# Substitutions in a minibinder against a SnoaL-like protein

The target is a SnoaL-like domain-containing protein from Bacteroidota: MQTKEELRNLIDAYAYLGDEKKISEQMGLFTPDATYKVYMNGNLVAETVGTQNLEHEFNGHASQVKTYFTLNGQHTVKIDGASATGVSFSQIKMIRGSEGPDVLTDYSVKYEDTYVLENGKWFIKARIGHFVIVEARPLAQ

The starting design is a 71-residue minibinder: SKETVKFYRGFVQKIEPLIPYMSNEEAKEVIDIVKEIMEELKKTDKDAYSVLVPPFMDLLFRLYAKLSENQ

Folding the sequences together gives this model.
């Protein structure tokens, strides 16, 4: 189905643009008032509202990362006219650098998304990231 | 500010090795403290917040894992 593929392309573009540190372009995948929430073990740990705030925070995070490597997995969607929801899974690896030792960070994330169709294009209206596995360790010398 | 980032990175580095030795009550208290720090930084120093969220998230994940006690 074309819509299902368009929604798949949307979340793949999110991952691709994030890995390329094209944060300004990545914000174009969201509605301007979109929300982004992070949960760990059933607890809300962070919430961002609006693409201006989201861009600022993602740029801050990206400034600490030498290398991103993200693989998207399963994606299941429910489409209801101009609205949709989705569940997806992502493996995110990072090498985070600073003036000290590099750190290898590994996230296993389950996303719950709300999408909207506006002017013939699909956008992310809300993204909830459940960080199911988080591991960080010094990168071997 | 860069001083704020340096200070809280030091905080994370000092707390992280203590987590295996915490009681569940101690871990709950530290979770509350970290969340309060994040809320304050989000209001008062957005630049520091944006850089510190990942290390705070790493710390919170390990604290929540301590509470789960599956080890």
């Amino acid at each position: 189905m074309q819509t299902k593929e368009e929604l798949r392309n949307l979340i793949d573009a999110y991952a691709y643009l994030g890995d390329e540190k094209k944060i300004s372009e990545q914000m174009g995948l969201f509605t301007p008032d979109a929300t982004y929430k992070v949960y760990m073990n059933g607890n809300l740990v962070a919430e961002t509202v609006g693409t201006q705030n989201l861009e600022h925070e993602f740029n801050g995070h990206a400034s600490q990362v030498k290398t991103y490597f993200t693989l998207n997995g399963q994606h299941t969607v429910k489409i209801d006219g101009a609205s949709a929801t989705g569940v997806s899974f992502s493996q995110i690896k990072m090498i985070r650098g600073s003036e000290g030792p590099d750190v290898l960070t590994d996230y296993s994330v389950k996303y719950e998304d709300t999408y909207v169709l506006e002017n013939g294009k699909w956008f992310i209206k809300a993204r909830i990231g459940h960080f199911v596995i988080v591991e960080a360790r010094p990168l071997a010398q | 500010s860069k001083e704020t980032v340096k200070f809280y990175r030091g905080f994370v580095q000092k707390i992280e090795p203590l987590i295996p030795y915490m009681s569940n009550e101690e871990a709950k208290e530290v979770i509350d403290i970290v969340k309060e720090i994040m809320e304050e930084l989000k209001k008062t120093d957005k630049d520091a917040y944006s850089v510190l969220v990942p290390p705070f998230m790493d710390l919170l994940f390990r604290l929540y894992a301590k509470l789960s006690e599956n080890q």

The site combines a helical stretch of the target, including His56, Glu57, His61 and Gln64, with strands bearing the hydrophobic Val38, Met40, Val45, Phe131 and Val134. Target Arg96 adds a positive charge. The binder meets this surface mainly through its third helix, where all the substitutions below lie.

All structures and binding outcomes here are computed, not measured. Each round modifies the working design, the best so far, and is compared with it.

## Round 1: lysine in place of Asp58

With lysine in place of Asp58, the design is predicted to bind far worse. The aspartate forms a salt bridge with target Arg96 and a hydrogen bond to target Tyr107, whereas the variant has no reliable pose. A positive charge beside the arginine is probably repelled. Asp58 stays.

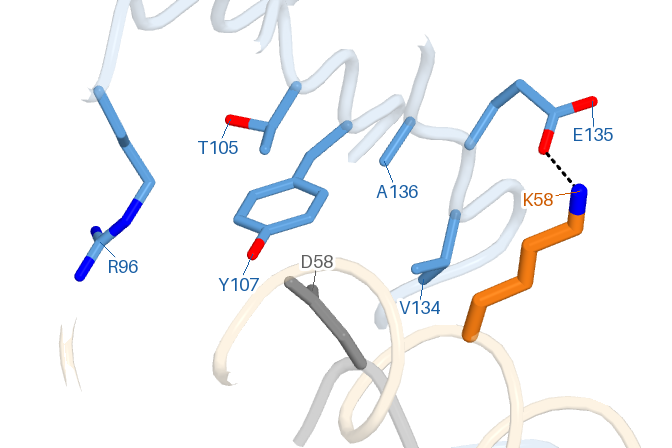
Lysine in place of Asp58 near target Arg96 and Tyr107, with the old side chain gray, the new one orange and target residues blue. The close-ups each come from a single predicted structure, whose polar contacts are dashed; the discussion ignores those that don't recur across predictions.

## Round 2: tryptophan in place of Tyr49

Tryptophan in place of Tyr49 is predicted to destabilize the complex greatly. The tyrosine rests against target Glu57. The larger double ring may not fit there, though without a trustworthy model of the variant this is a guess. Tyr49 is retained.

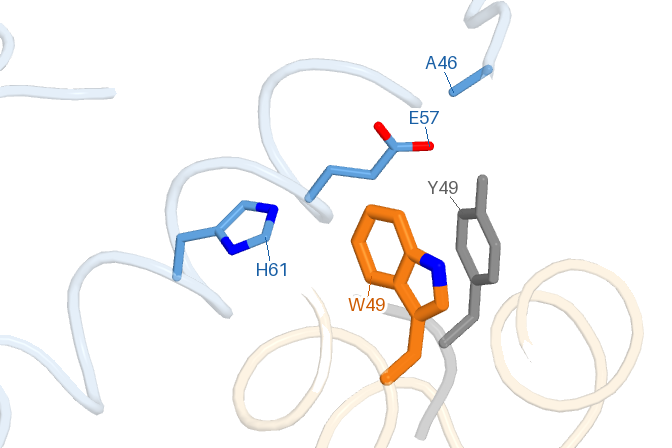
Tryptophan in place of Tyr49, with target Ala46, Glu57 and His61.

## Round 3: methionine in place of Leu60

Methionine in place of Leu60 makes a much poorer predicted binder. Leucine packs against target Val45, while the variant cannot be placed with confidence. Both side chains are hydrophobic, so leucine's branched shape may matter, but the contacts do not explain so large a loss. Leu60 stays.

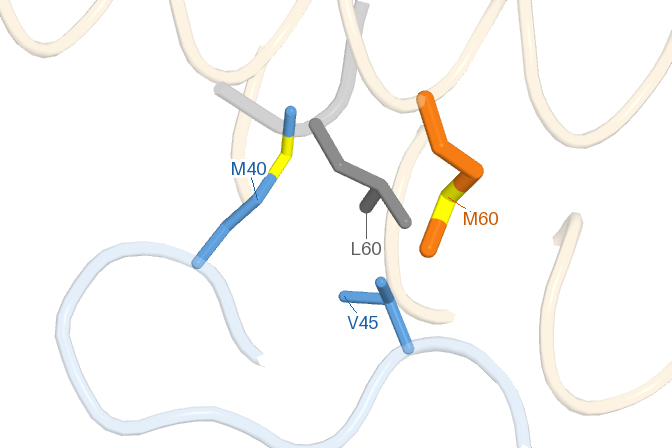
Methionine in place of Leu60, with target Met40 and Val45.

## Round 4: glycine in place of Pro54

Glycine in place of Pro54 is predicted to boost binding. Proline leans on target His61, whereas glycine only grazes that residue and target Arg96, so added contact is not the explanation. Removing the rigid ring may let the helix settle more comfortably. Gly54 joins the working design.

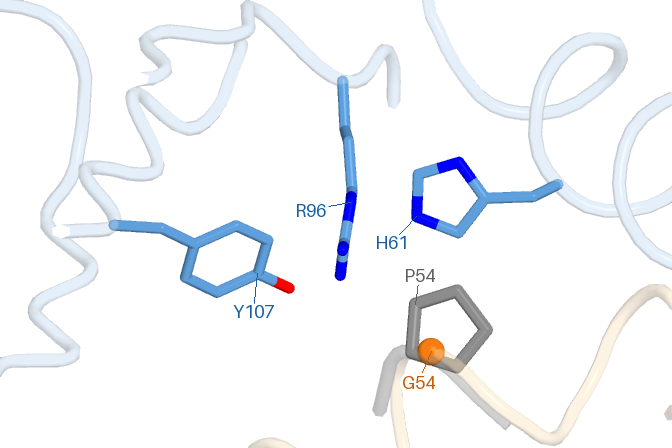
Glycine in place of Pro54, with target His61, Arg96 and Tyr107.

## Round 5: glutamate in place of Ser68

Glutamate in place of Ser68 leaves predicted binding about the same. The longer side chain lies against target Asn41, which serine only brushes, and binder Arg9 gains a salt bridge to target Glu99. Such peripheral contacts may be too exposed to water to add much. Ser68 remains.

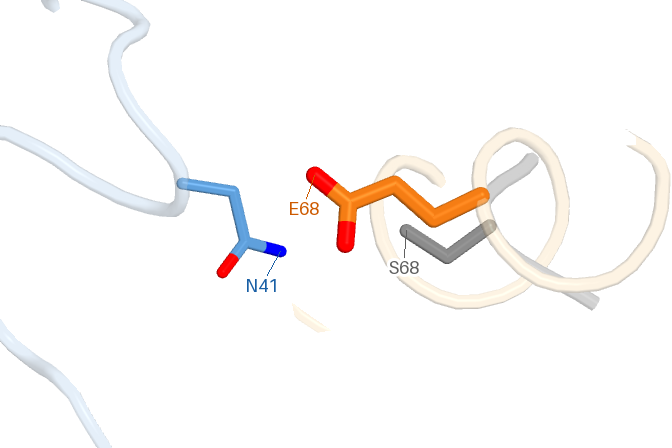
Glutamate in place of Ser68, beside target Asn41.

## Round 6: leucine in place of Lys46, tyrosine in place of Leu60

With leucine in place of Lys46 and tyrosine in place of Leu60, the design is expected to be a far weaker binder. Beforehand, the Lys46 backbone hydrogen-bonds to target His56 and Leu60 meets target Val45; afterward, no dependable pose emerges. Round 3 casts suspicion on position 60, but the two effects cannot be separated. Neither substitution is kept.

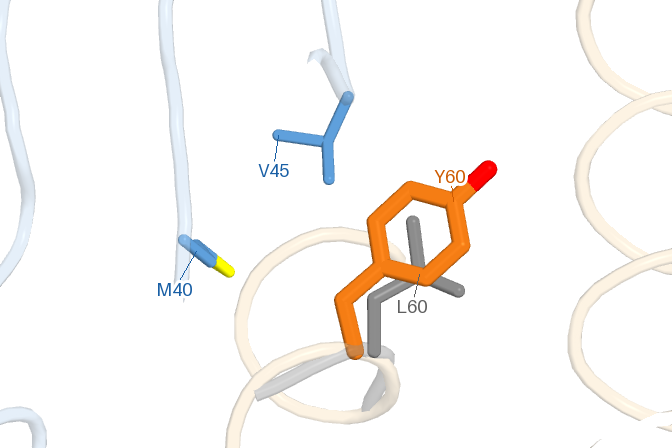
Tyrosine in place of Leu60 near target Met40 and Val45, with the variant laid onto the earlier design's pose.

## Round 7: tyrosine in place of Phe61

Tyrosine in place of Phe61 is predicted to stabilize the complex. Like phenylalanine, it packs against target Met40, Ile133 and Val134, and its hydroxyl allows a new hydrogen bond to the backbone of target Val132. Binder Met57 also gains contact with target Val45. The likely benefit is a polar anchor added to a ring that already fits. Tyr61 is carried forward.

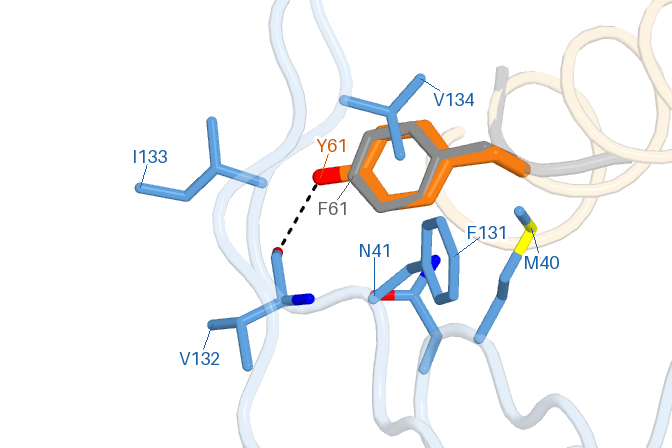
Tyrosine in place of Phe61, with target Met40, Val132, Ile133 and Val134.

## Round 8: aspartate in place of Pro55, glutamate in place of Ser68

Aspartate in place of Pro55, together with glutamate in place of Ser68, gives a better predicted binder. Asp55, like the proline, only skims target Arg96, though its charge is complementary. Glu68 hydrogen-bonds to target Asn41, where serine now has no lasting contact, and binder Lys46 packs against target His56.

Glu68 alone made little difference in round 5, which hints at a role for Asp55, but the working design has changed since then. Both substitutions are kept.

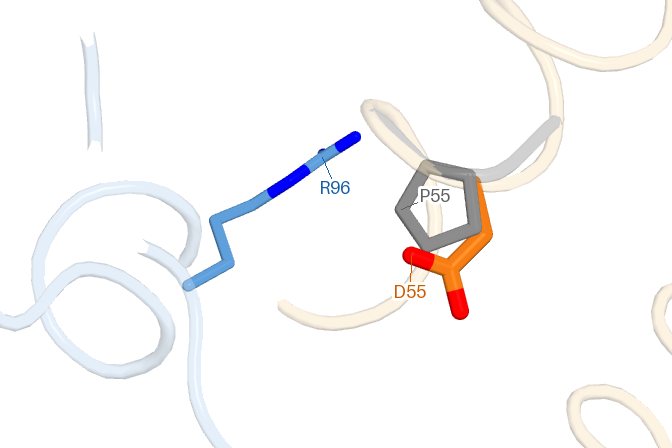
Aspartate in place of Pro55, near target Arg96.

## Round 9: tyrosine in place of Met57

Tyrosine in place of Met57 is predicted to diminish binding. Methionine touches target Val38 and Val45, and the ring extends this to target Met40, Ala46 and Phe131. However, binder Asp58 loses its hydrogen bond and packing with target Tyr107, and binder Tyr64 leaves target Asn41. The ring's gains seem to come at its neighbors' expense, so Met57 stays.

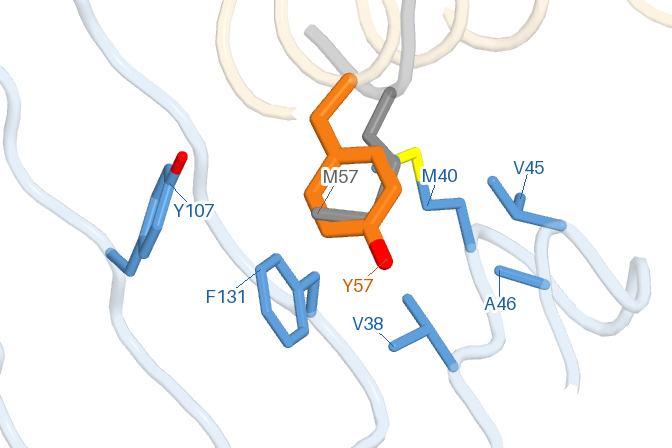
Tyrosine in place of Met57, with target Val38, Met40, Val45, Tyr107 and Phe131.

## Round 10: arginine in place of Ala65

With arginine in place of Ala65, predicted binding is essentially unchanged. Either side chain makes only glancing contact with target Asn41, so the extra length appears to find no partner. Elsewhere, binder Met57 gains packing on target Phe131 while binder Asp58 loses packing on target Tyr107. Ala65 is retained.

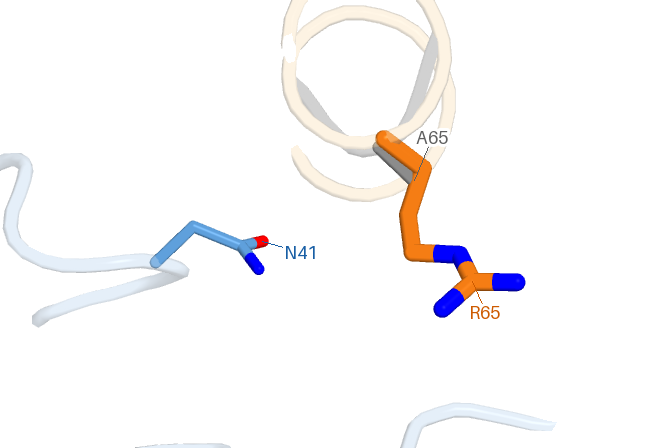
Arginine in place of Ala65, near target Asn41.

## Round 11: methionine in place of Val51

Methionine in place of Val51 is predicted to bind about equally well. Both residues sit against target Gln64, and binder Ser50 picks up contact with target Gly60. This polar partner probably offers little reward for a longer hydrophobic side chain. Val51 stays.

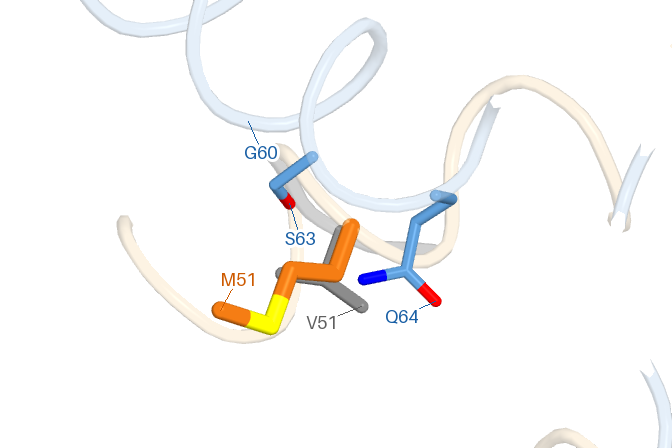
Methionine in place of Val51, with target Gly60, Ser63 and Gln64.

## Round 12: tyrosine in place of Met57, leucine in place of Asp58

Tyrosine in place of Met57, combined with leucine in place of Asp58, has little net effect on predicted binding. Tyr57 spreads over the same patch as in round 9. Leu58 gives up the aspartate's bonds to target Arg96 and Tyr107 and packs against target Val134 and Ala136. Binder Arg62 gains a hydrogen bond to the target's Ala136 backbone, while binder Arg9 comes near the like charge of target Arg96.

Since Tyr57 alone fared worse, Leu58 appears to offset its cost, and the salt bridge at position 58 is dispensable in this setting. The pair is not adopted in this round.

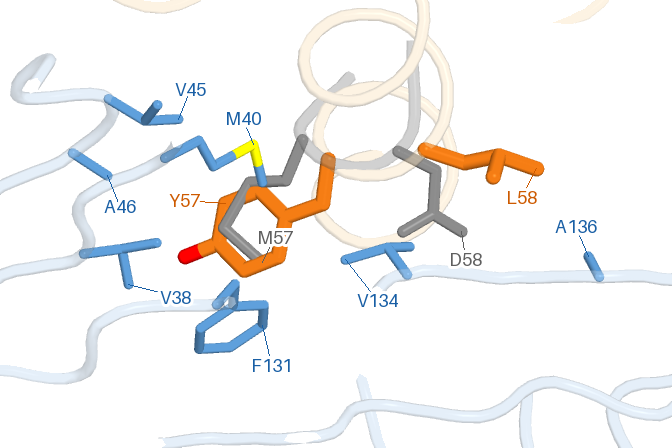
Tyrosine in place of Met57 and leucine in place of Asp58, with target Val38, Met40, Phe131, Val134 and Ala136.

## Round 13: leucine in place of Val53, tyrosine in place of Met57, leucine in place of Asp58

With leucine in place of Val53, tyrosine in place of Met57 and leucine in place of Asp58, the design is predicted to bind better. Leu53 reaches target Glu57, whereas valine has no stable contact. Tyr57 and Leu58 sit much as in round 12, and binder Lys46 loses its packing on target His56.

Only Leu53 distinguishes this variant from that one, so it supplies the gain in this background, perhaps through longer reach or leucine's greater preference for helices. All three enter the working design.

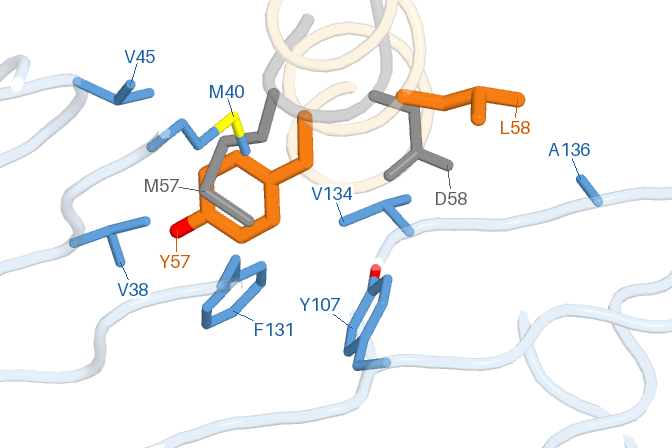
Tyrosine in place of Met57 and leucine in place of Asp58, with target Val38, Val45, Tyr107, Phe131, Val134 and Ala136.

## Round 14: leucine in place of Tyr57

Leucine in place of Tyr57 is expected to give a binder of similar strength. It keeps contact with target Met40 but loses Val38, Val45 and Phe131. Binder Tyr64 now meets target Val45, and binder Leu53 slips off target Glu57. Neither the ring's broad coverage nor that Leu53 contact therefore seems essential. Tyr57 stays.

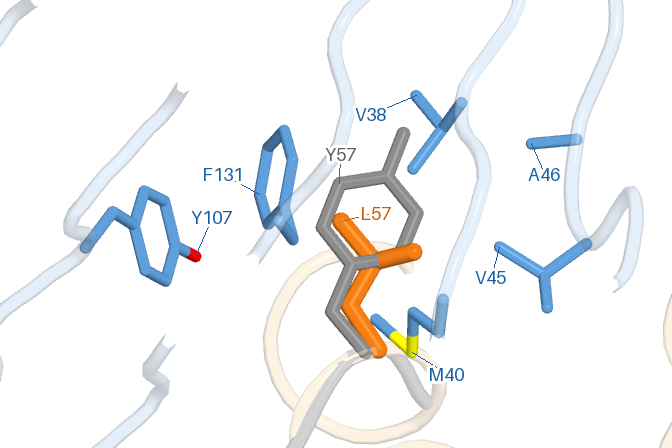
Leucine in place of Tyr57, with target Val38, Met40, Val45 and Phe131.

## Round 15: serine in place of Lys46, glutamate in place of Arg62, asparagine in place of Glu68

Serine in place of Lys46, glutamate in place of Arg62 and asparagine in place of Glu68 together leave predicted binding roughly level. Ser46 preserves the backbone hydrogen bond to target His56 and adds another to that residue. Glu62 loses the bond to the target's Ala136 backbone, and Asn68, like the glutamate by now, scarcely reaches target Asn41. The effects may be small or may cancel. None is kept.

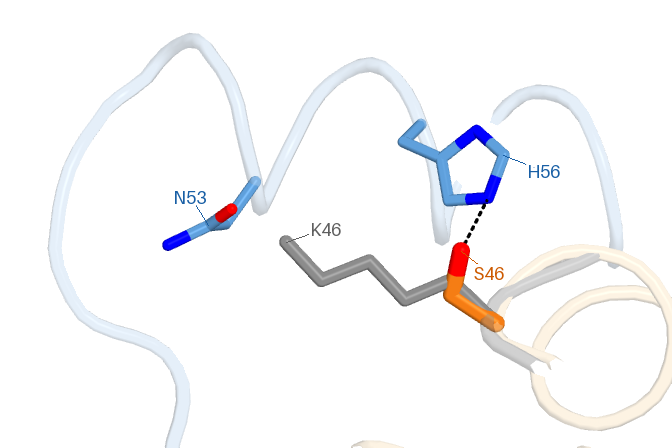
Serine in place of Lys46, with target Asn53 and His56.

## Round 16: methionine in place of Arg62, proline in place of Glu68

Methionine in place of Arg62 and proline in place of Glu68 are predicted to make no real difference to binding. The bond to target Ala136 and the faint contact with target Asn41 both disappear. Meanwhile, binder Lys46 packs on target His56, and the binder's Tyr64 backbone hydrogen-bonds to target Asn41. Positions 62 and 68 again look tolerant, and the working design stands.

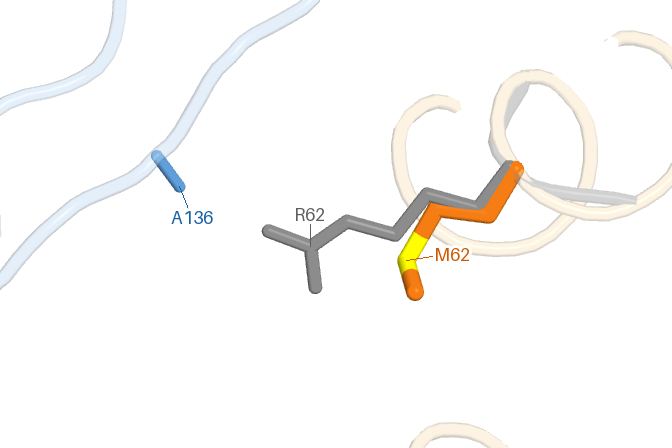
Methionine in place of Arg62, near target Ala136.

## The resulting design

The best design overall comes from round 13: SKETVKFYRGFVQKIEPLIPYMSNEEAKEVIDIVKEIMEELKKTDKDAYSVLLGDFYLLLYRLYAKLEENQ

It carries Leu53, Gly54, Asp55, Tyr57, Leu58, Tyr61 and Glu68, and is predicted to bind far better than the starting design. In its confidently modelled interface, Asp55 now provides the salt bridge to target Arg96.

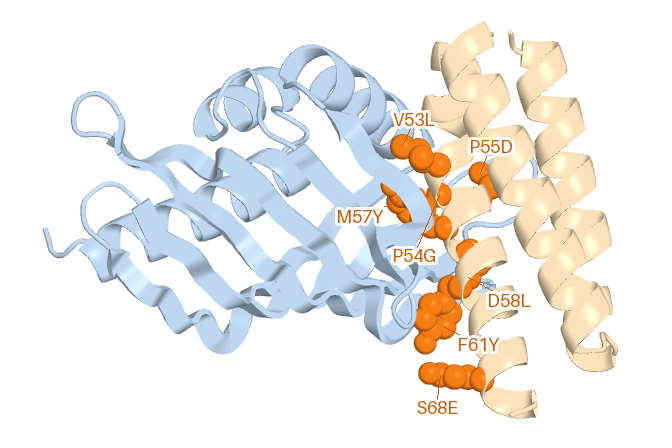
The whole final complex, with the target pale blue, the binder pale orange and side chains that differ from the start as orange spheres.

## What this target wants from a binder

The predictions favor a helix that lays hydrophobic side chains across the target's strands. On the binder, that means leucine at 60 against target Val45, and tyrosine at 61 to combine packing with a hydrogen bond to the target's Val132 backbone. They also favor leucine at 53, glycine over proline at 54, and Tyr49 against target Glu57. With Leu53 and Leu58 present, position 57 accepts tyrosine or leucine.

Near target Arg96, the favored design has aspartate at 55, leaving Leu58 to cover target Val134 and Ala136. Binder residues 46, 47 and 50 hydrogen-bond to target His56 or His61, while positions 51, 62, 65 and 68 look permissive.

The predictions argue against lysine at 58, tryptophan at 49, replacing Leu60, and tyrosine at 57 while Asp58 remains.